The starting design was a nanobody (VHH) modelled against the strands and nearby loops of small ribosomal subunit protein uS17m from Schizosaccharomyces.

Starting binder: QVQLQESGGGLVQPGGSLRLSCAASGSSLDYTFLGWYRQAPGKQREPVAISISERDLMYAEPVKGRFTISRDNAQNKVYLQMNSLKPEDTAVYYCWLLNYLTAEESWGQGTQVTVSS

Target: MKLNYVGIVISRAMPKTAKVRVAKEKFHPVVKKYVTQYQNYMVQDDLNCNVGDAVTIQPCRPRSATKRFEIIKILSTANRMSPASEISKE

Folding the sequences together gives this model.
């Protein structure tokens, strides 16, 4: 199964690299319910995302010691690429 | 399917304040990123404020110190308090929600904010 995470781009200090804050569910054994856990990932950004974009990331071949994920989809910026009518021109 | 409805927009003088509200229906705000985006005429939609969690908030640089995002999960509402408004804040403001478990996003219809003397 493919392991994708959803997160928010919180910084882009270097070319082709984004820091993405990911929300995950974690079972908490003391309170015996699921809680949200947040984690930052340094990811390969070949899609030229912007800070504040919502993205989907997946594992990729290691690009560095910390960069083991890549952005595969930008969710929240569909309007930045083209209006919906231009997408339908395909 | 979550439906979002904004309110609270309008015309205001520079230096004034507005509070935008966004009512969510169709689901709870659990497991969601929430935010406000804006789009000025002829410009791309841009993020203004994002709530990753109740305490983990992001603001666009032009609005830091002036705008405050908050959420009320019990009432399924998201707010944007906008203070010290400037003409460059003139835009349509959109409420945004993303369920990070399903990757499903929802947008409101938008509310116009106009800052001019």

All structures and outcomes were computed rather than measured, with each effect judged from a predicted interface. Numbering runs sequentially along each chain, without an antibody scheme.

In the binder's CDR1, F33 lay against target V6, G7, I8 and A23, and Y31 hydrogen-bonded to target E25. In CDR2, I52 rested on target I8, R21 and Y38, while D56 formed a salt bridge with that arginine. CDR3 set W96 against target A54 and S76, L98 against target V6 and L75, and Y100 against target V6 and A23. Framework Y37 hydrogen-bonded to target S76. Each variant was compared with its parent sequence, the best design up to that point.

The mutation Y59→I replaced a CDR2 tyrosine that had no stable contact with the target. In the prediction, it came out about level with the parent sequence and was not kept. The isoleucine found no partner either, and binder Y31 lost its hydrogen bond to target E25 at no evident cost.

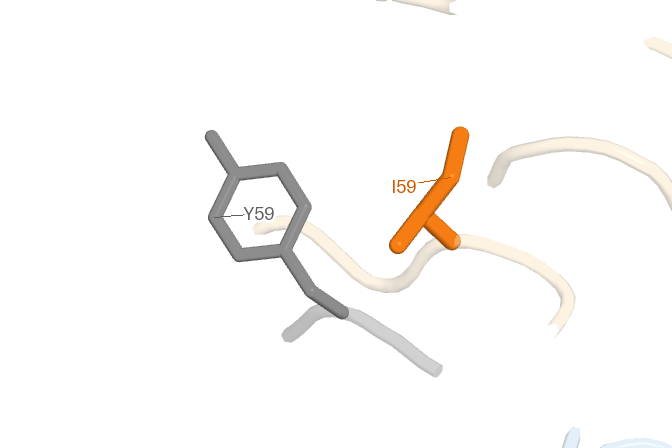
Y59→I, with the old side chain gray and the new one orange; target residues, otherwise blue, are too distant to appear. Dashes in these pictures mark polar contacts in a single prediction; only those that persist from model to model count as bonds in the text.

F33→L changed the ring lying on target V6, G7, I8 and A23. Computationally, this variant bound less well than the parent sequence. Leucine retained only target I8, and the binder shifted, rearranging other contacts. A broad, flat ring probably covered these small nonpolar residues better than a branched chain could.

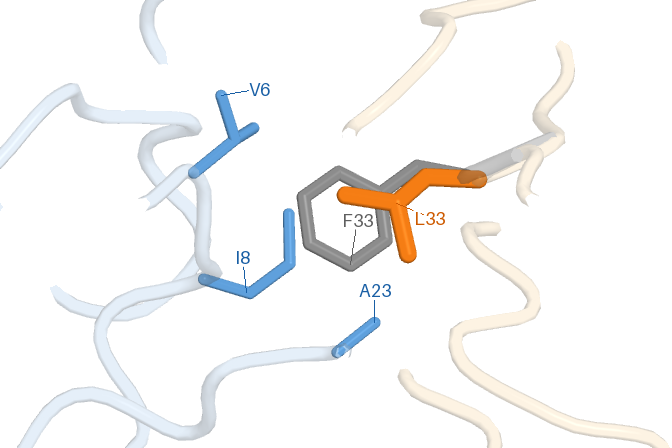
F33→L near target V6, I8 and A23, with the old binder superimposed on the new pose.

L57→T + Y100→W altered a CDR2 leucine with no lasting contact and the tyrosine that touched target V6 and A23 and hydrogen-bonded to target T36. Predicted binding moved upward, and both mutations entered the parent sequence. Binder T57 stayed unengaged, while W100 gave up the hydrogen bond but spanned target V6, A23, K24, E25 and T36. The larger ring was a plausible cause, though this variant did not isolate it.

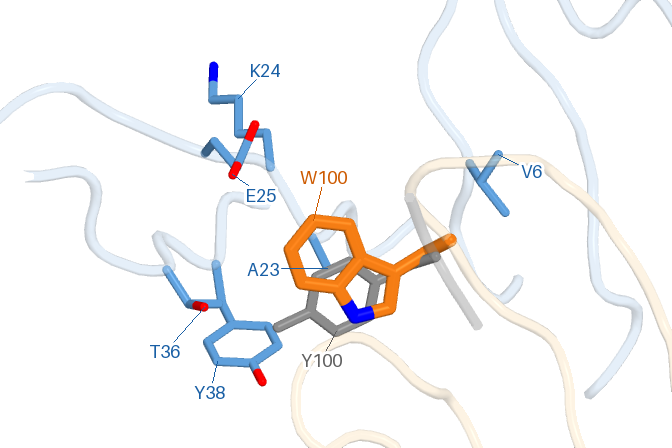
Y100→W among target V6, A23, K24, E25 and T36.

W100→Y + E105→D exchanged that tryptophan and shortened a CDR3 glutamate that grazed target L75 and S76. Given these mutations, the binder was expected to bind worse. Tyrosine regained the bond to target T36 but lost target K24 and E25, and D105 only brushed target L75. Reduced coverage may have outweighed the hydrogen bond.

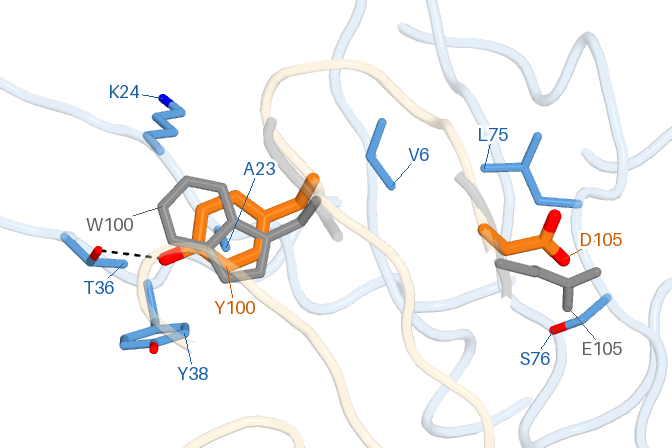
W100→Y + E105→D with target V6, A23, K24, T36, L75 and S76.

L29→F + Y31→K + T32→V + E105→S mainly altered CDR1, where Y31 leaned on target E25 and L29 and T32 had no regular partners. Binder E105 lay at the fringe of target L75 and S76. The modelled hold became tighter, and all four mutations were carried forward. K31 added a salt bridge to target E25, whereas F29 and V32 remained unengaged and S105 stayed marginal. Charge pairing offered a reasonable explanation, but the gain belonged to the group.

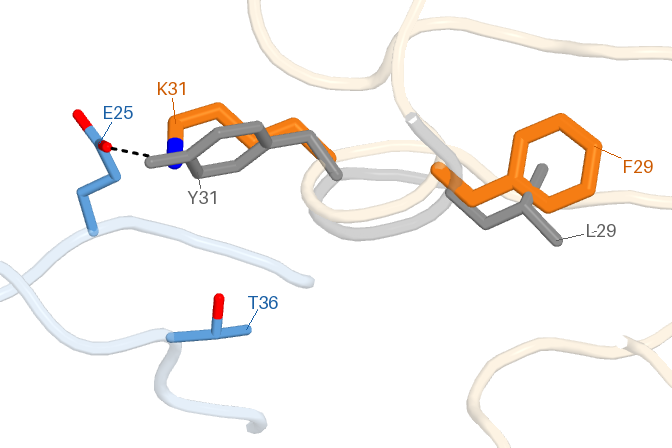
Y31→K + L29→F with target E25 and T36.

F33→P + T57→V + Y59→N + A103→D replaced the ring on the patch around target I8, two CDR2 residues without stable contacts, and a CDR3 alanine skimming target V6, T56 and L75. The variant was predicted to fall far behind the parent sequence. It could not be placed reliably, so no new contacts could be read. Losing the ring, constraining the backbone or bringing a charge near nonpolar residues could each have contributed.

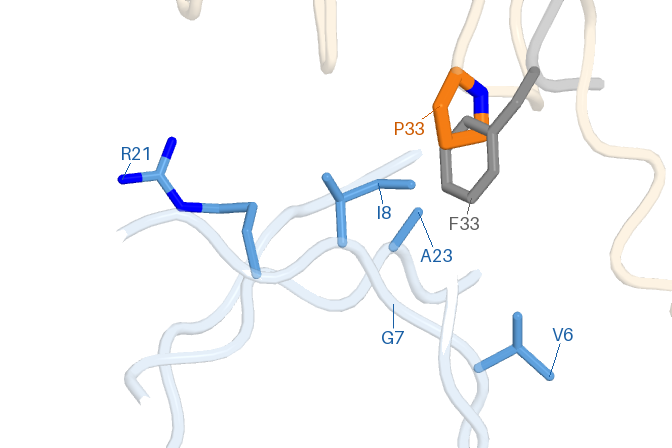
F33→P with target V6, G7, I8, R21 and A23.

D30→S removed a CDR1 charge that only just reached target T36. Computed binding was comparable to that of the parent sequence, which was retained. The pose shifted, but serine was equally peripheral, suggesting that the charge mattered little.

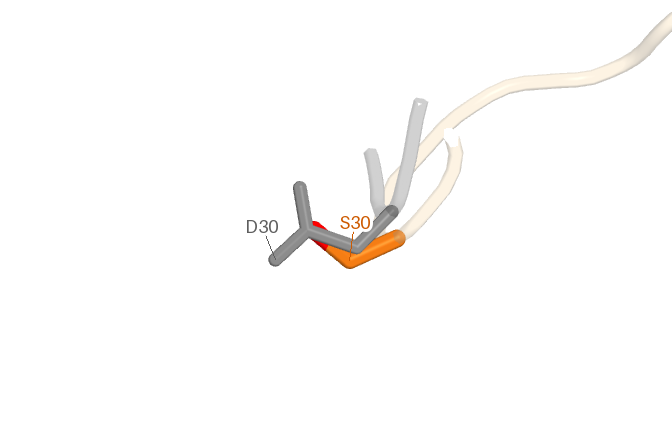
D30→S, with no target residue near enough to show.

I52→P + S53→G changed two CDR2 neighbours that both touched target Y38, with the isoleucine also reaching target I8 and R21. Predicted binding went down. Both replacements merely grazed target Y38, although binder A103 gained contact with target L75. Lost nonpolar packing or altered loop geometry could explain the decline.

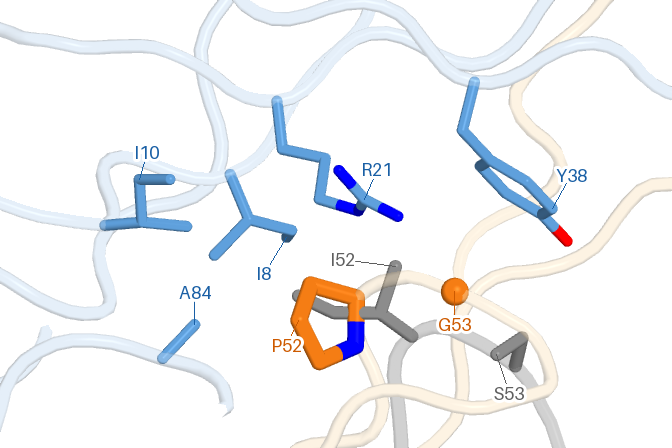
I52→P + S53→G beside target I8, I10, R21 and Y38.

F33→P + S53→G + D56→Y + Y59→L changed the ring over target V6, G7, I8 and A23, the serine on target Y38, the aspartate paired with target R21, and an unengaged tyrosine. This binder was expected to bind far worse. In a shifted pose, P33 kept only target I8, the salt bridge to target R21 disappeared, and binder K31 and W96 lost packing. Y56 met target I10, R21, P83 and I87, while L59 touched target A84 and made a backbone hydrogen bond with target S82. These additions apparently could not offset the losses.

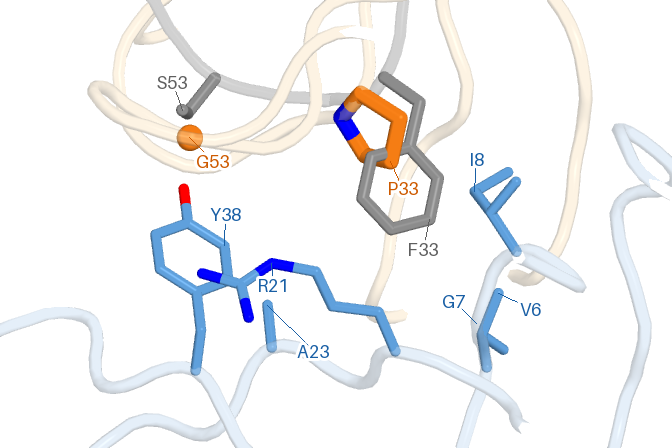
F33→P + S53→G with target V6, G7, I8, A23 and Y38.

F33→W + W100→E altered both rings that shared target V6 and A23. The computed hold was far looser, and no dependable pose emerged. Tryptophan may have crowded position 33, or glutamate may have suited the nonpolar surface and nearby target E25 poorly, but the effects could not be separated.

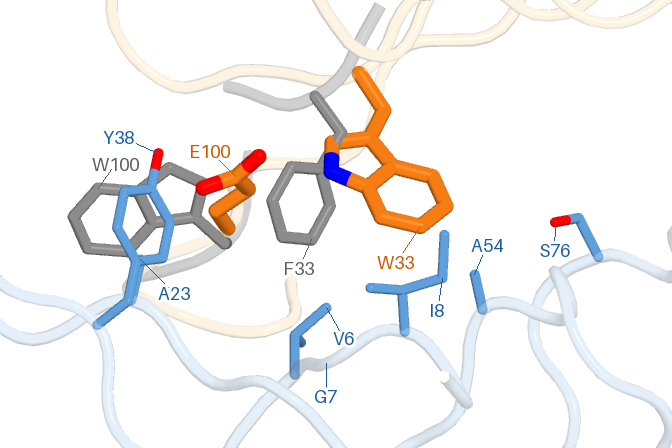
F33→W + W100→E with target V6, G7, I8, A23 and Y38.

W100→Y alone replaced the ring spanning target V6, A23, K24, E25 and T36. It came out behind the parent sequence in the prediction. Tyrosine again lost target K24 and E25, although both it and binder K31 now hydrogen-bonded to target T36. This isolated a preference for tryptophan, probably because its wider surface was worth more than those bonds.

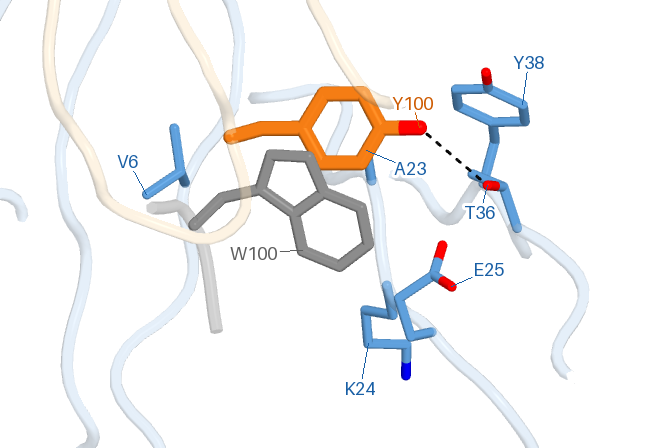
W100→Y among target V6, A23, K24, E25 and T36.

W96→F reduced the CDR3 ring resting on target A54 and S76. Computationally, it bound much like the parent sequence and was not adopted. Phenylalanine kept both contacts despite a shift in pose, so a smaller aromatic seemed sufficient here.

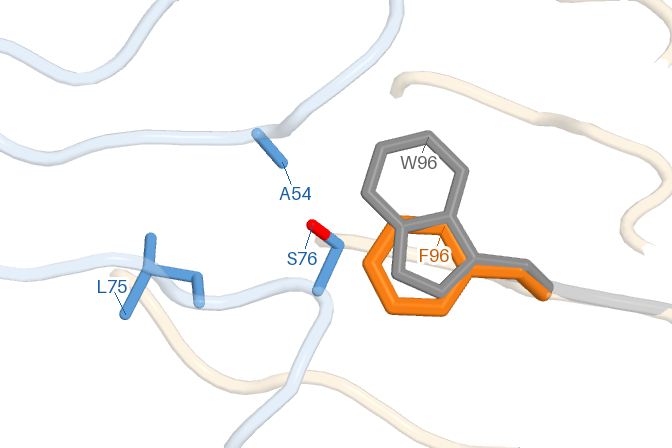
W96→F near target A54, L75 and S76, with the old binder superimposed on the new pose.

S28→D + K31→R + W100→Y + S105→E changed an unengaged CDR1 serine, the lysine paired with target E25, the tryptophan reaching across to that same glutamate, and a serine brushing target L75. Predicted binding dropped steeply. R31 preserved the salt bridge, E105 hydrogen-bonded to target S76, and D28 found no partner. Y100 covered only target V6 and A23 and bonded to target T36. Its smaller footprint probably contributed, but the contacts did not explain why the loss exceeded that of W100→Y alone.

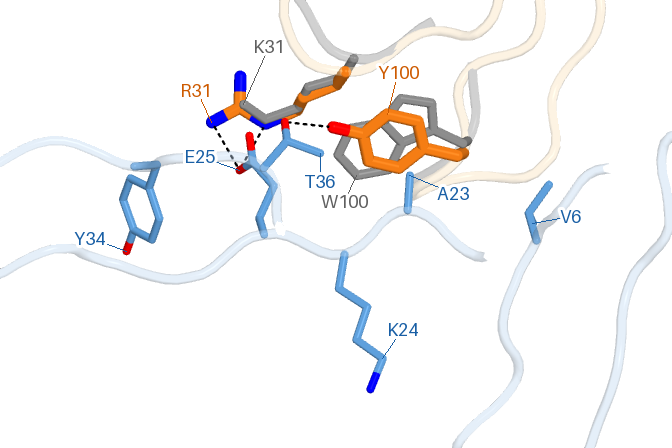
W100→Y + K31→R with target V6, A23, K24, E25, Y34 and T36.

Y59→I was then made in the current parent sequence, where the tyrosine still lacked a stable contact. The variant was expected to bind better, and the mutation was kept. I59 lay against target A84, and its backbone hydrogen-bonded to that of target S82. Binder D56 gained contact with target I87 and hydrogen bonds to target S88, while W96 eased away from target S76 and L98 from target V6. Isoleucine favors extended backbones and may have helped CDR2 pair with this target segment. Its earlier neutral result suggested that the benefit depended on mutations acquired in between.

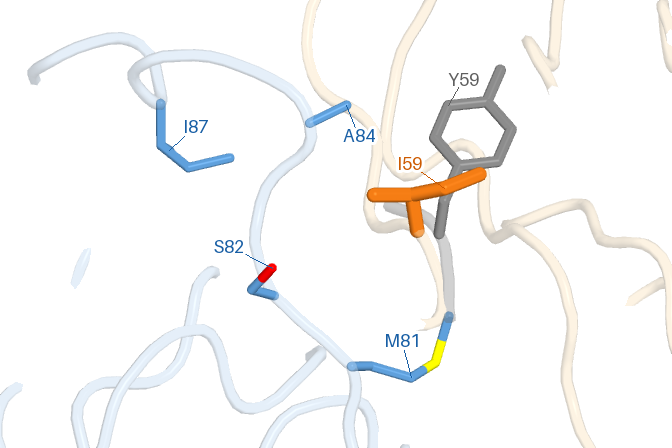
Y59→I beside target M81, S82, A84 and I87.

F33→I + I50→N + I52→A + W96→L replaced three residues converging on target I8, with I50 also touching target M81, and a tryptophan now only skimming target A54 and S76. The modelled hold was much looser, with no trustworthy placement. Removing so much nonpolar surface at once probably undermined the interface.

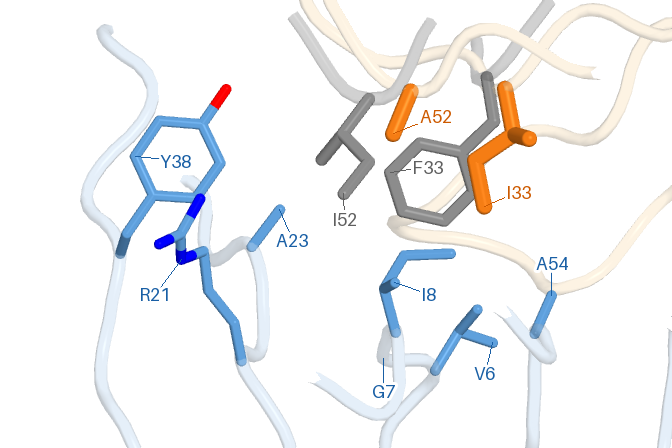
F33→I + I52→A with target V6, G7, I8, R21, A23 and Y38.

F33→R + S53→G changed the ring on target V6, G7, I8 and A23 and the serine on target Y38. The prediction put it far behind the parent sequence. Neither new residue held a contact. Despite some gains elsewhere, binder I52 lost target R21 and Y38, and binder Y37 lost its bond to target S76. Arginine was probably a poor match for a nonpolar patch close to target R21.

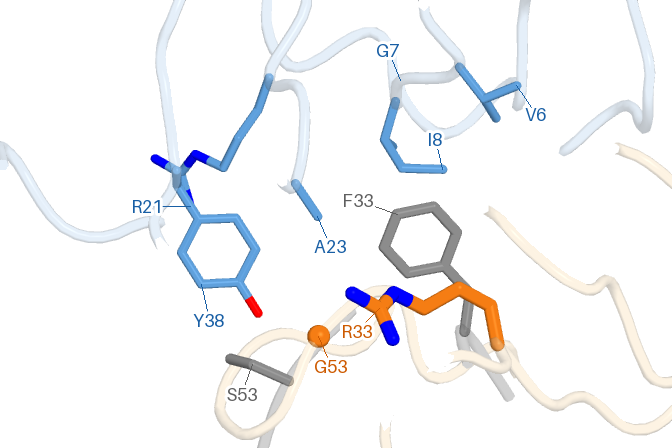
F33→R + S53→G with target V6, G7, I8, R21, A23 and Y38.

The best design carried L29→F + Y31→K + T32→V + L57→T + Y59→I + Y100→W + E105→S. It was predicted to bind far better than the starting design, with a confidently modelled interface.

Final binder: QVQLQESGGGLVQPGGSLRLSCAASGSSFDKVFLGWYRQAPGKQREPVAISISERDTMIAEPVKGRFTISRDNAQNKVYLQMNSLKPEDTAVYYCWLLNWLTAESSWGQGTQVTVSS

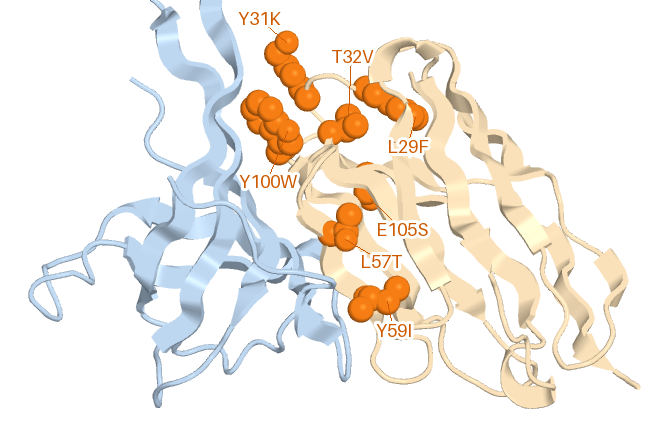
The whole final complex, with the target pale blue, the binder pale orange and side chains that differ from the start as orange spheres.

Overall, the predictions favored broad nonpolar coverage of target V6, G7, I8 and A23. On the binder, this meant phenylalanine at 33 and tryptophan at 100, each supported by a single mutation, alongside isoleucines at 50 and 52. Around them, the favored models paired a positive residue at 31 with target E25 and aspartate at 56 with target R21, although neither pairing was tested alone. In the improved background, they also favored isoleucine at 59, with binder T57, I59 and E61 making backbone hydrogen bonds to target A84, S82 and R80, respectively.

Binder position 30 tolerated serine, and 96 tolerated phenylalanine. The predictions argued against shrinking the ring at 100, putting proline and glycine together at 52 and 53, or replacing F33, since every variant without it fared worse.